Engineer: The target is single-stranded DNA-binding protein: MAGETVITVVGNLTADPELRFTPSGAPVANFTIASTPRTFDRQSGEWKDGEALFMRCSIWRQAAESVADSLTKGTRVVATGRLKQRSFETKEGEKRTVVEMDVDEIGPSLRYATAKVTKASRGSGGGGGGYGGGGGQSEDPWGSAPAAGGGGGFSDEPPF

The starting design is a 63-residue minibinder: DLYEKYLKEFRDYMGFLVEEFLKQYGGNPSEEDLKKFLKFMINEAKSYLKFIKEEIEMEEEEQ

Backbone model:
């Protein structure tokens, strides 16, 4: 890796990941992360929402299939990868610069959720389903601990 | 169609945000909670529409 910019983005998927395969058969998943930072506003003395960042992401190979199988619209994720910049000119002659992230690692954020991890199968019949104990089928305890969420009022941080 | 795709994604993401707000607060949101949520929604919508505009421009240039 020569001179690439590595970043970490934490936020929510805006839609389900889109799984595609190249003509050579390589898997790729595309998705967008919405990230709204909290910043301290000296004028008001309180934390406020900053401008939302929408980051177009791609992840390749076996991880692409895992993402498509594991993450859905609204899932809060932590992703790290390498920024890429592209430029183009609109039909009106205006120059545009967009950035994208080639994702190296991604996982669900556990700040507001729990997760059960199932080891990905690689065609080994003997190893399937051994680690992670029952995760991934229908026993996801999503929402099983609702008492944790709701304070009496809207907090300074998003609950999702 | 490209425009139909992004209209659907915008609607779905904004709808997701509303559903999460309602799930957390149900019939109990205070006026202050509603104000904070609406400000958040406006912020998200502005940024997402800007992102969508750029995505459409980029994809149309590729055609």
């Amino acid at each position: 890796m020569a001179g690439e910019t590595v970043i970490t983005v934490v936020g929510n998927l805006t839609a389900d990941p889109e799984l595609r395969f190249t003509p050579s058969g390589a898997p790729v998943a595309n998705f967008t992360i919405a990230s709204t930072p909290r910043t301290f506003d000296r004028q008001s003395g309180e934390w406020k929402d900053g401008e939302a960042l929408f980051m177009r992401c791609s992840i390749w190979r076996q991880a692409a299939e895992s993402v498509a199988d594991s993450l859905t619209k609204g899932t809060r994720v932590v992703a790290t990868g390498r920024l890429k910049q592209r430029s183009f000119e609109t039909k009106e002659g205006e120059k545009r610069t967009v950035v994208e992230m080639d994702v190296d690692e991604i996982g669900p954020s556990l700040r507001y959720a729990t997760a059960k991890v199932t080891k990905a199968s690689r065609g080994s019949g003997g190893g399937g389903g051994g680690y992670g104990g029952g995760g991934g089928q229908s026993e996801d305890p999503w929402g099983s601990a609702p008492a944790a969420g709701g304070g009496g009022g809207f907090s300074d941080e998003p609950p999702f | 169609d490209l425009y139909e795709k992004y209209l659907k994604e915008f609607r779905d993401y904004m709808g997701f945000l509303v559903e999460e707000f309602l799930k957390q607060y149900g019939g109990n949101p205070s006026e202050e909670d509603l104000k904070k949520f609406l400000k958040f929604m406006i912020n998200e919508a502005k940024s997402y529409l800007k992102f969508i505009k750029e995505e459409i421009e980029m994809e149309e240039e590729e055609q």

How does it sit on the target?

Analyst: All structures and binding changes here are computed predictions, not laboratory measurements. The binder makes contact through two helices. On helix 1, its Y13 lies against target T14, A34 and F54, its F16 meets target G74, and its L17, E20 and Q24 touch the end of the target's tail, P159 and F160.

On helix 2, binder N43, E44 and S47 hydrogen-bond to target loops, while binder Y48 and F51 rest against the target's strand residue F54. Farther along, binder E55, E57 and E62 form salt bridges with target R56, R96 and R86, respectively. This design is our first reference, the running best on which each round builds.

Engineer: What does Y48->W do?

Analyst: It is predicted to bind worse, so Y48 stays. The binder's tyrosine touches target T14 and F54 and hydrogen-bonds to T14. Tryptophan keeps both neighbours but loses the bond. That loss, or the difficulty of fitting a larger ring, may account for the result.

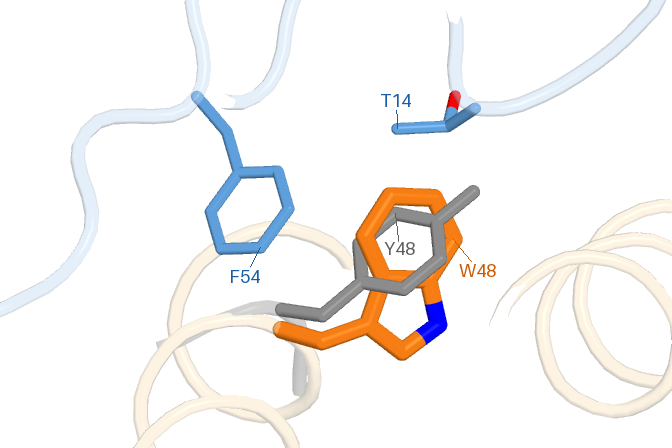
Y48->W, with the old side chain gray, the new one orange, and target T14 and F54 blue. In every panel, a dashed line is a polar contact in that particular model; the discussion ignores those that don't recur across predictions.

Engineer: And F16->Y, on helix 1?

Analyst: The mutation is predicted to be neutral and is not kept. The ring still rests on target G74, and its new hydroxyl bonds to that residue's backbone. Binder F21 and F37 also reach target F160. A new hydrogen bond often just replaces one to water, which may be why nothing is gained.

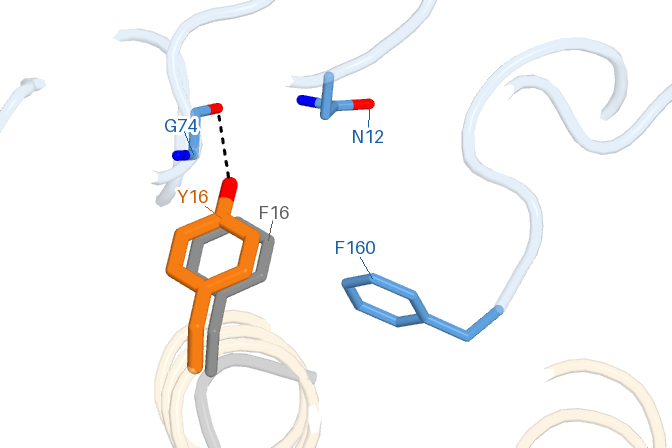
F16->Y beside target N12, G74 and F160.

Engineer: How does F40->V/F51->L/E57->Q fare?

Analyst: It comes out far behind in the prediction and is dropped. In the reference, binder F40 touches target T36, binder F51 covers target T32, F54 and R56, and binder E57 pairs with target R96. The variant cannot be placed reliably, so its contacts are unknown. Removing two rings and a charge plausibly undermines helix 2, but no single mutation can be blamed.

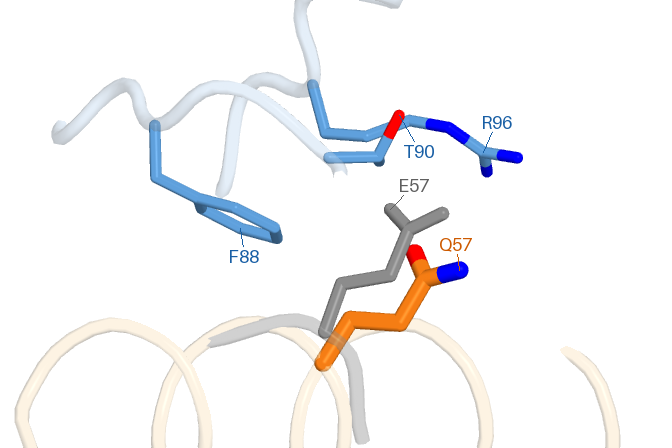
E57->Q with target F88, T90 and R96.

Engineer: What about Y13->E/E55->D/E60->D?

Analyst: That combination is expected to hurt greatly, and the reference stands. It puts a charge where the binder's Y13 ring meets target T14, A34 and F54, and shortens the acid paired with target R56. Binder E60 only grazes target K91 beforehand. No dependable pose emerges, so lost packing and a strained salt bridge are only possible explanations.

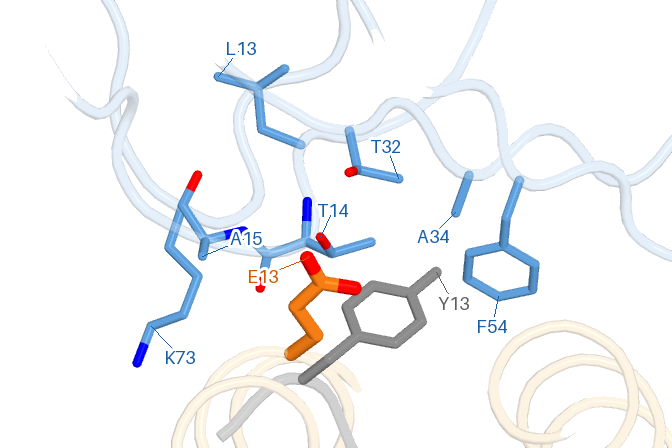
Y13->E laid onto the earlier design's pose, near target T14, A34 and F54.

Engineer: What happens with M58->I?

Analyst: The prediction is about level, so M58 remains. Late in helix 2, isoleucine keeps methionine's contact with target F88 and adds target V98. Either hydrophobic side chain seems to suit these nonpolar strand residues.

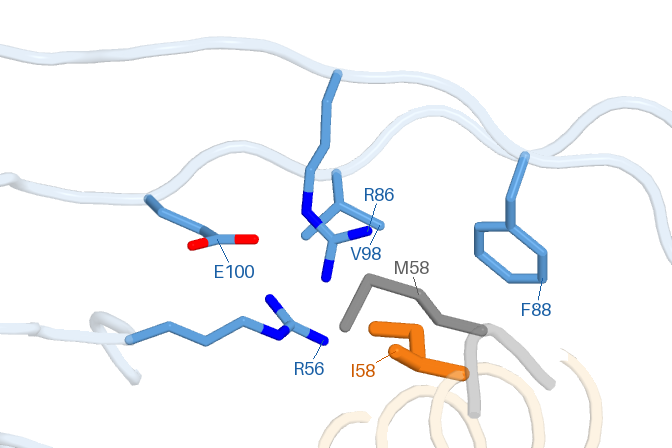
M58->I among target R56, R86, F88, V98 and E100.

Engineer: And Y13->T?

Analyst: It is predicted to be strongly deleterious and is discarded. The binder no longer has a trustworthy placement. Threonine retains a hydroxyl but is probably too short to span target T14, A34 and F54. Since this mutation comes alone, it suggests that losing the ring could also explain the earlier variant with glutamate here.

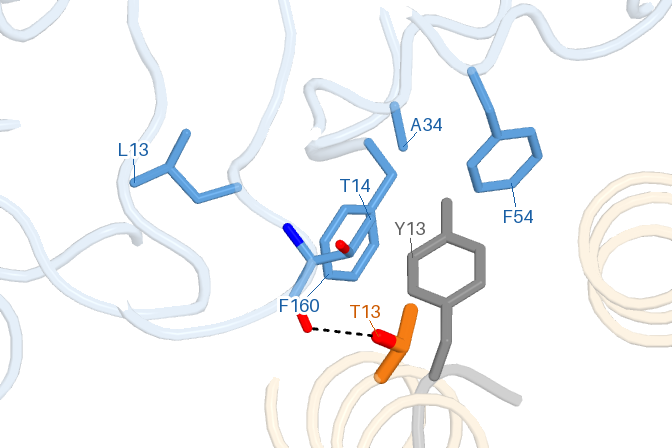
Y13->T with target L13, T14, A34, F54 and F160.

Engineer: How does E20->D compare?

Analyst: It is expected to make little difference, and E20 stays. The helix 1 glutamate leans on target F160, whereas the shorter aspartate has no lasting partner. That particular contact with the tail appears dispensable.

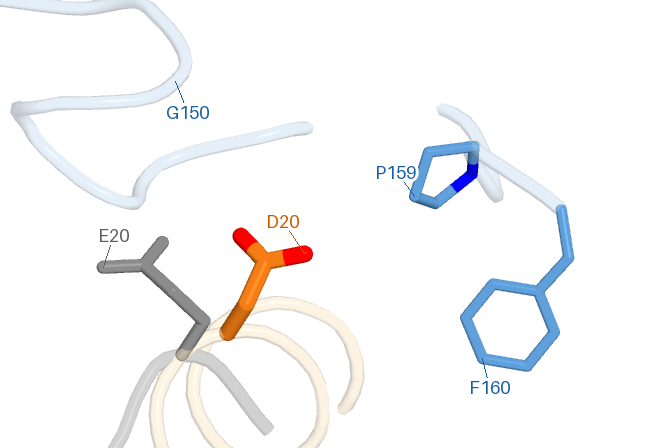
E20->D near target G150, P159 and F160.

Engineer: What comes of Y48->E/E57->G/E61->R?

Analyst: This variant is predicted to bind far worse and is set aside. In the reference, binder Y48 sits on target T14 and F54, and binder E57 and E61 both touch target F88. Where the variant sits is uncertain. A carboxylate beside target F54 could be costly, and glycine could loosen helix 2, but the round does not separate these effects from the charge reversal at binder position 61.

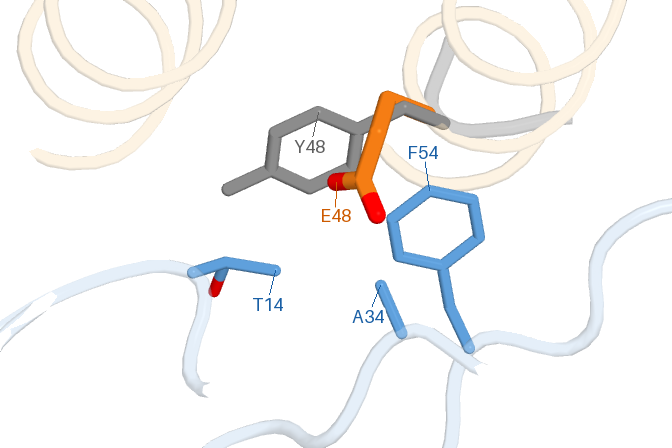
Y48->E laid onto the earlier design's pose, with target T14, A34 and F54.

Engineer: And E20->K/Q24->E/E57->Q?

Analyst: Together they are predicted to be neutral, so none is adopted. Binder position 20 trades target F160 for a glancing touch on target N12, and position 24 lets go of target P159. Binder Q57 still lies against target F88 and T90, without the salt bridge to R96. That bridge seems optional, which points toward the ring replacements as the likelier trouble in the third round.

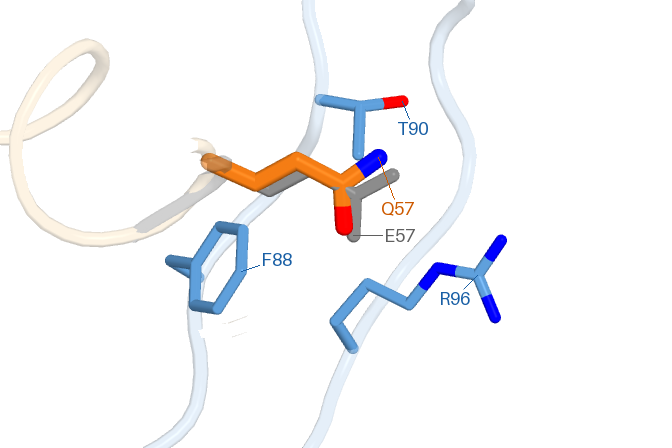
E57->Q beside target F88, T90 and R96.

Engineer: What does F16->W do?

Analyst: It comes out ahead in the prediction and becomes the reference. Where phenylalanine rests only on target G74, tryptophan extends across target K73, G74 and F160. Its broader ring probably helps by covering the loop and the tip of the tail together, which tyrosine does not do here.

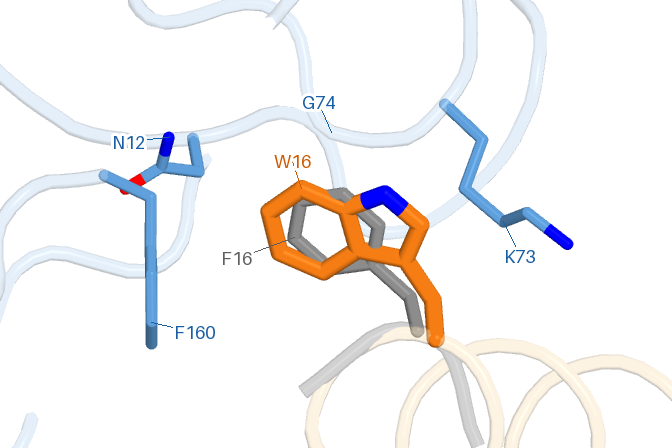
F16->W with target N12, K73, G74 and F160.

Engineer: On that background, what about F40->Y/Y48->M/E61->A?

Analyst: The set is predicted to bind better, and all three join W16 in the reference. Binder F40, by now against target F154, P158 and F160, becomes a tyrosine touching target T36 and D49. Binder M48 keeps target T14 and F54 as neighbours without the hydrogen bond, while binder E9 gains a bond to T14. Binder A61 only brushes target F88 and E89.

No mutation can take the credit alone. Still, position 48 evidently can do without its hydrogen bond in this setting, so tryptophan's problem there may be bulk.

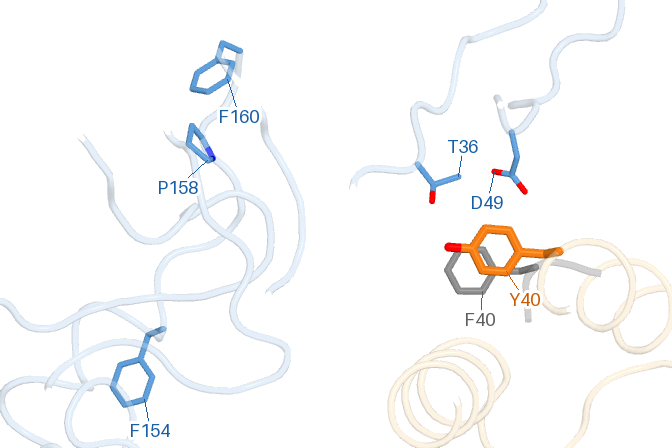
F40->Y among target T36, D49, F154, P158 and F160.

Engineer: How does F51->H fare?

Analyst: It comes out about even in the prediction, leaving F51 in place. Histidine holds on to target T32 and F54 but gives up R56, while binder M58 picks up target R56 and R86. A smaller, more polar ring seems adequate, perhaps because the methionine compensates.

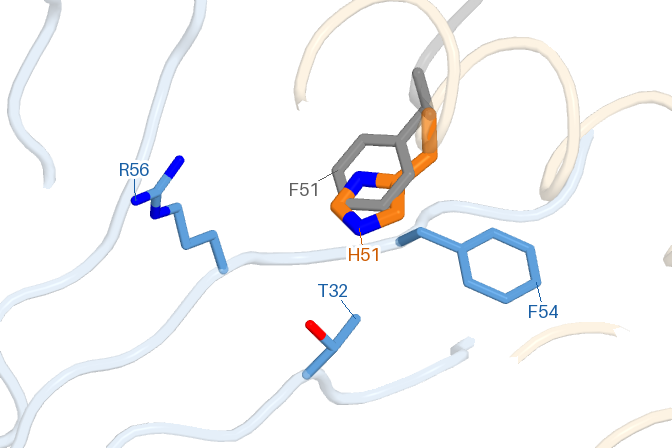
F51->H against target T32, F54 and R56.

Engineer: And E44->N?

Analyst: This mutation is expected to help and is carried forward. Both side chains hydrogen-bond to target T36 from helix 2, but with asparagine, neighbouring binder N43 gains a bond to the backbone of target A52. A shorter, uncharged side chain may let the helix settle more snugly against these loops.

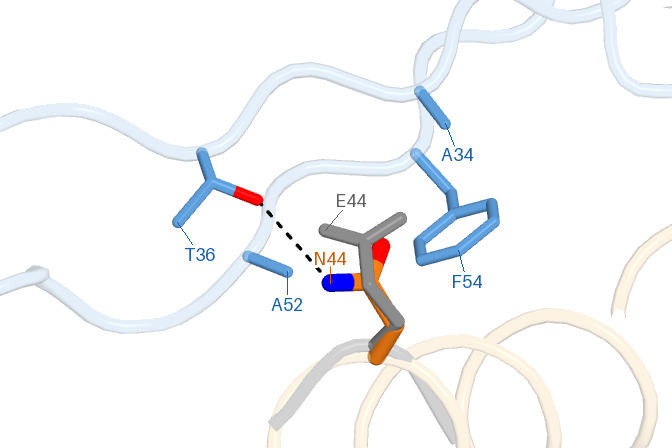
E44->N, with the old binder laid onto the new pose, near target T36, A52 and F54.

Engineer: What happens with L17->F?

Analyst: It is predicted to bind far worse, so L17 is retained. Either residue touches target F160 from helix 1, but the variant loses the bond from binder N43 to the backbone of target A52. The larger ring may shift how the helices sit, though the contacts do not fully explain so large a drop.

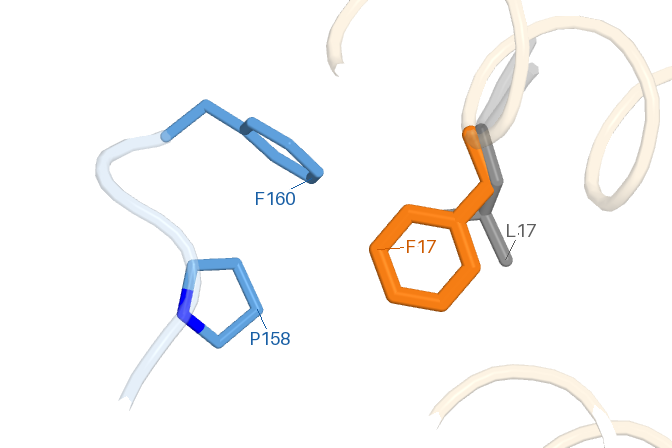
L17->F beside target P158 and F160.

Engineer: What about K36->R?

Analyst: No real change is predicted, and the reference keeps K36. This helix 2 lysine only skims target F154, and arginine finds no stable contact. Swapping positive side chains at the rim seems to matter little.

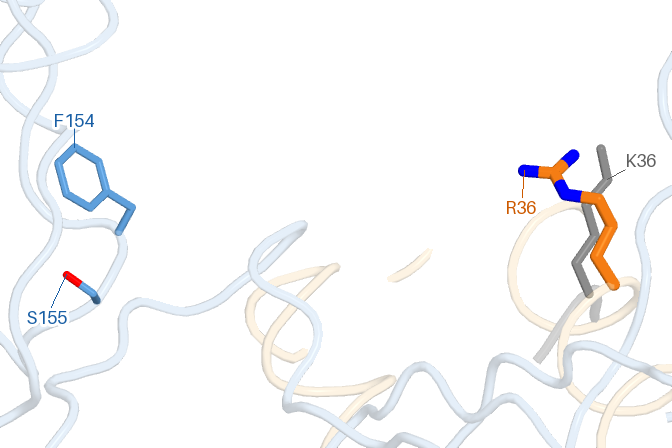
K36->R near target F154 and S155.

Engineer: How does W16->R compare?

Analyst: It comes out behind in the prediction, and W16 stays. In the current reference, tryptophan spreads over target N12, K73, G74 and F160, of which arginine keeps only G74. Binder D12 gains a salt bridge to target K73, apparently too little to replace the broad aromatic surface.

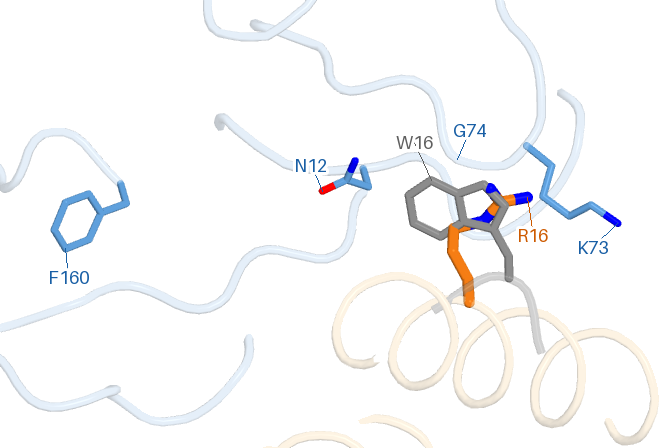
W16->R with target N12, K73, G74 and F160.

Engineer: And K5->N?

Analyst: It is predicted to be neutral and is not taken up. Early in helix 1, lysine now forms a salt bridge with target E18, which asparagine loses. Meanwhile binder Y6 gains a hydrogen bond to target R56, and binder E55 comes near the like-charged target E100. These shifts may cancel, or each may be minor.

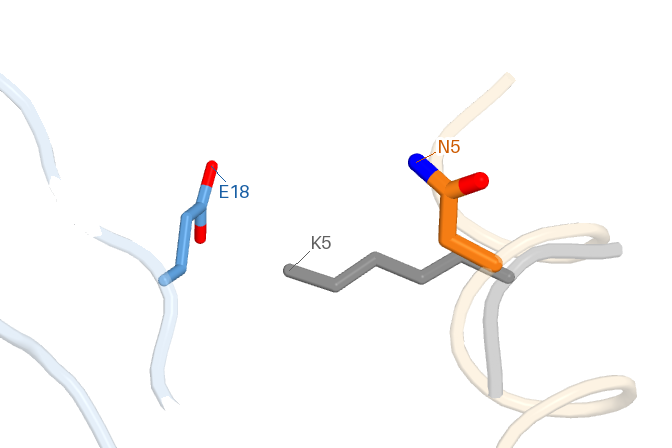
K5->N beside target E18.

Engineer: Which design is best overall?

Analyst: The one carrying F16->W/F40->Y/E44->N/Y48->M/E61->A, which is predicted to bind far better than the start and has a confidently modelled interface. Its sequence is: DLYEKYLKEFRDYMGWLVEEFLKQYGGNPSEEDLKKFLKYMINNAKSMLKFIKEEIEMEEAEQ

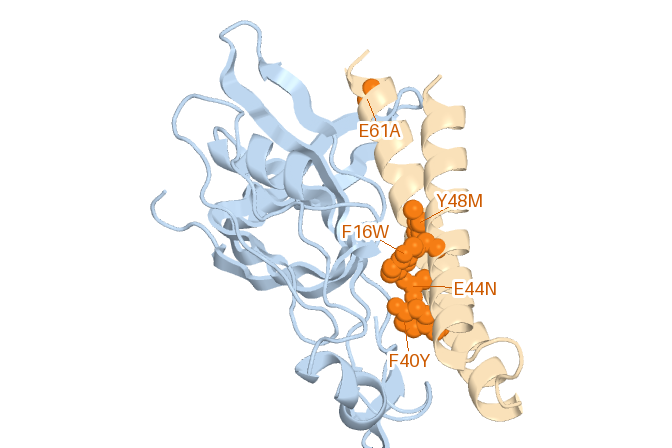
The final complex, with the target pale blue, the binder pale orange, and side chains that differ from the start as orange spheres.

Engineer: So what does this target want from a binder?

Analyst: On helix 1, the predictions favor tyrosine at 13 over target T14, A34 and F54, a broad tryptophan at 16 between target G74 and F160, and leucine at 17. On helix 2, they favor small, uncharged hydrogen bonders, N43, N44 and S47, facing target T36 and the backbone of G50 and A52. Target F54 is covered by the binder's flexible M48 and a ring at 51, although M48, Y40 and A61 are supported only as a set.

The predictions argue against a small or acidic residue at binder position 13, arginine at 16, extra bulk at 17 or 48, and probably removing the rings at 40 and 51 together. The binder's acidic end complements target R56, R86 and R96, but the R96 bridge looks expendable, and the changes tried at binder positions 5, 20, 24 and 36 have little predicted effect.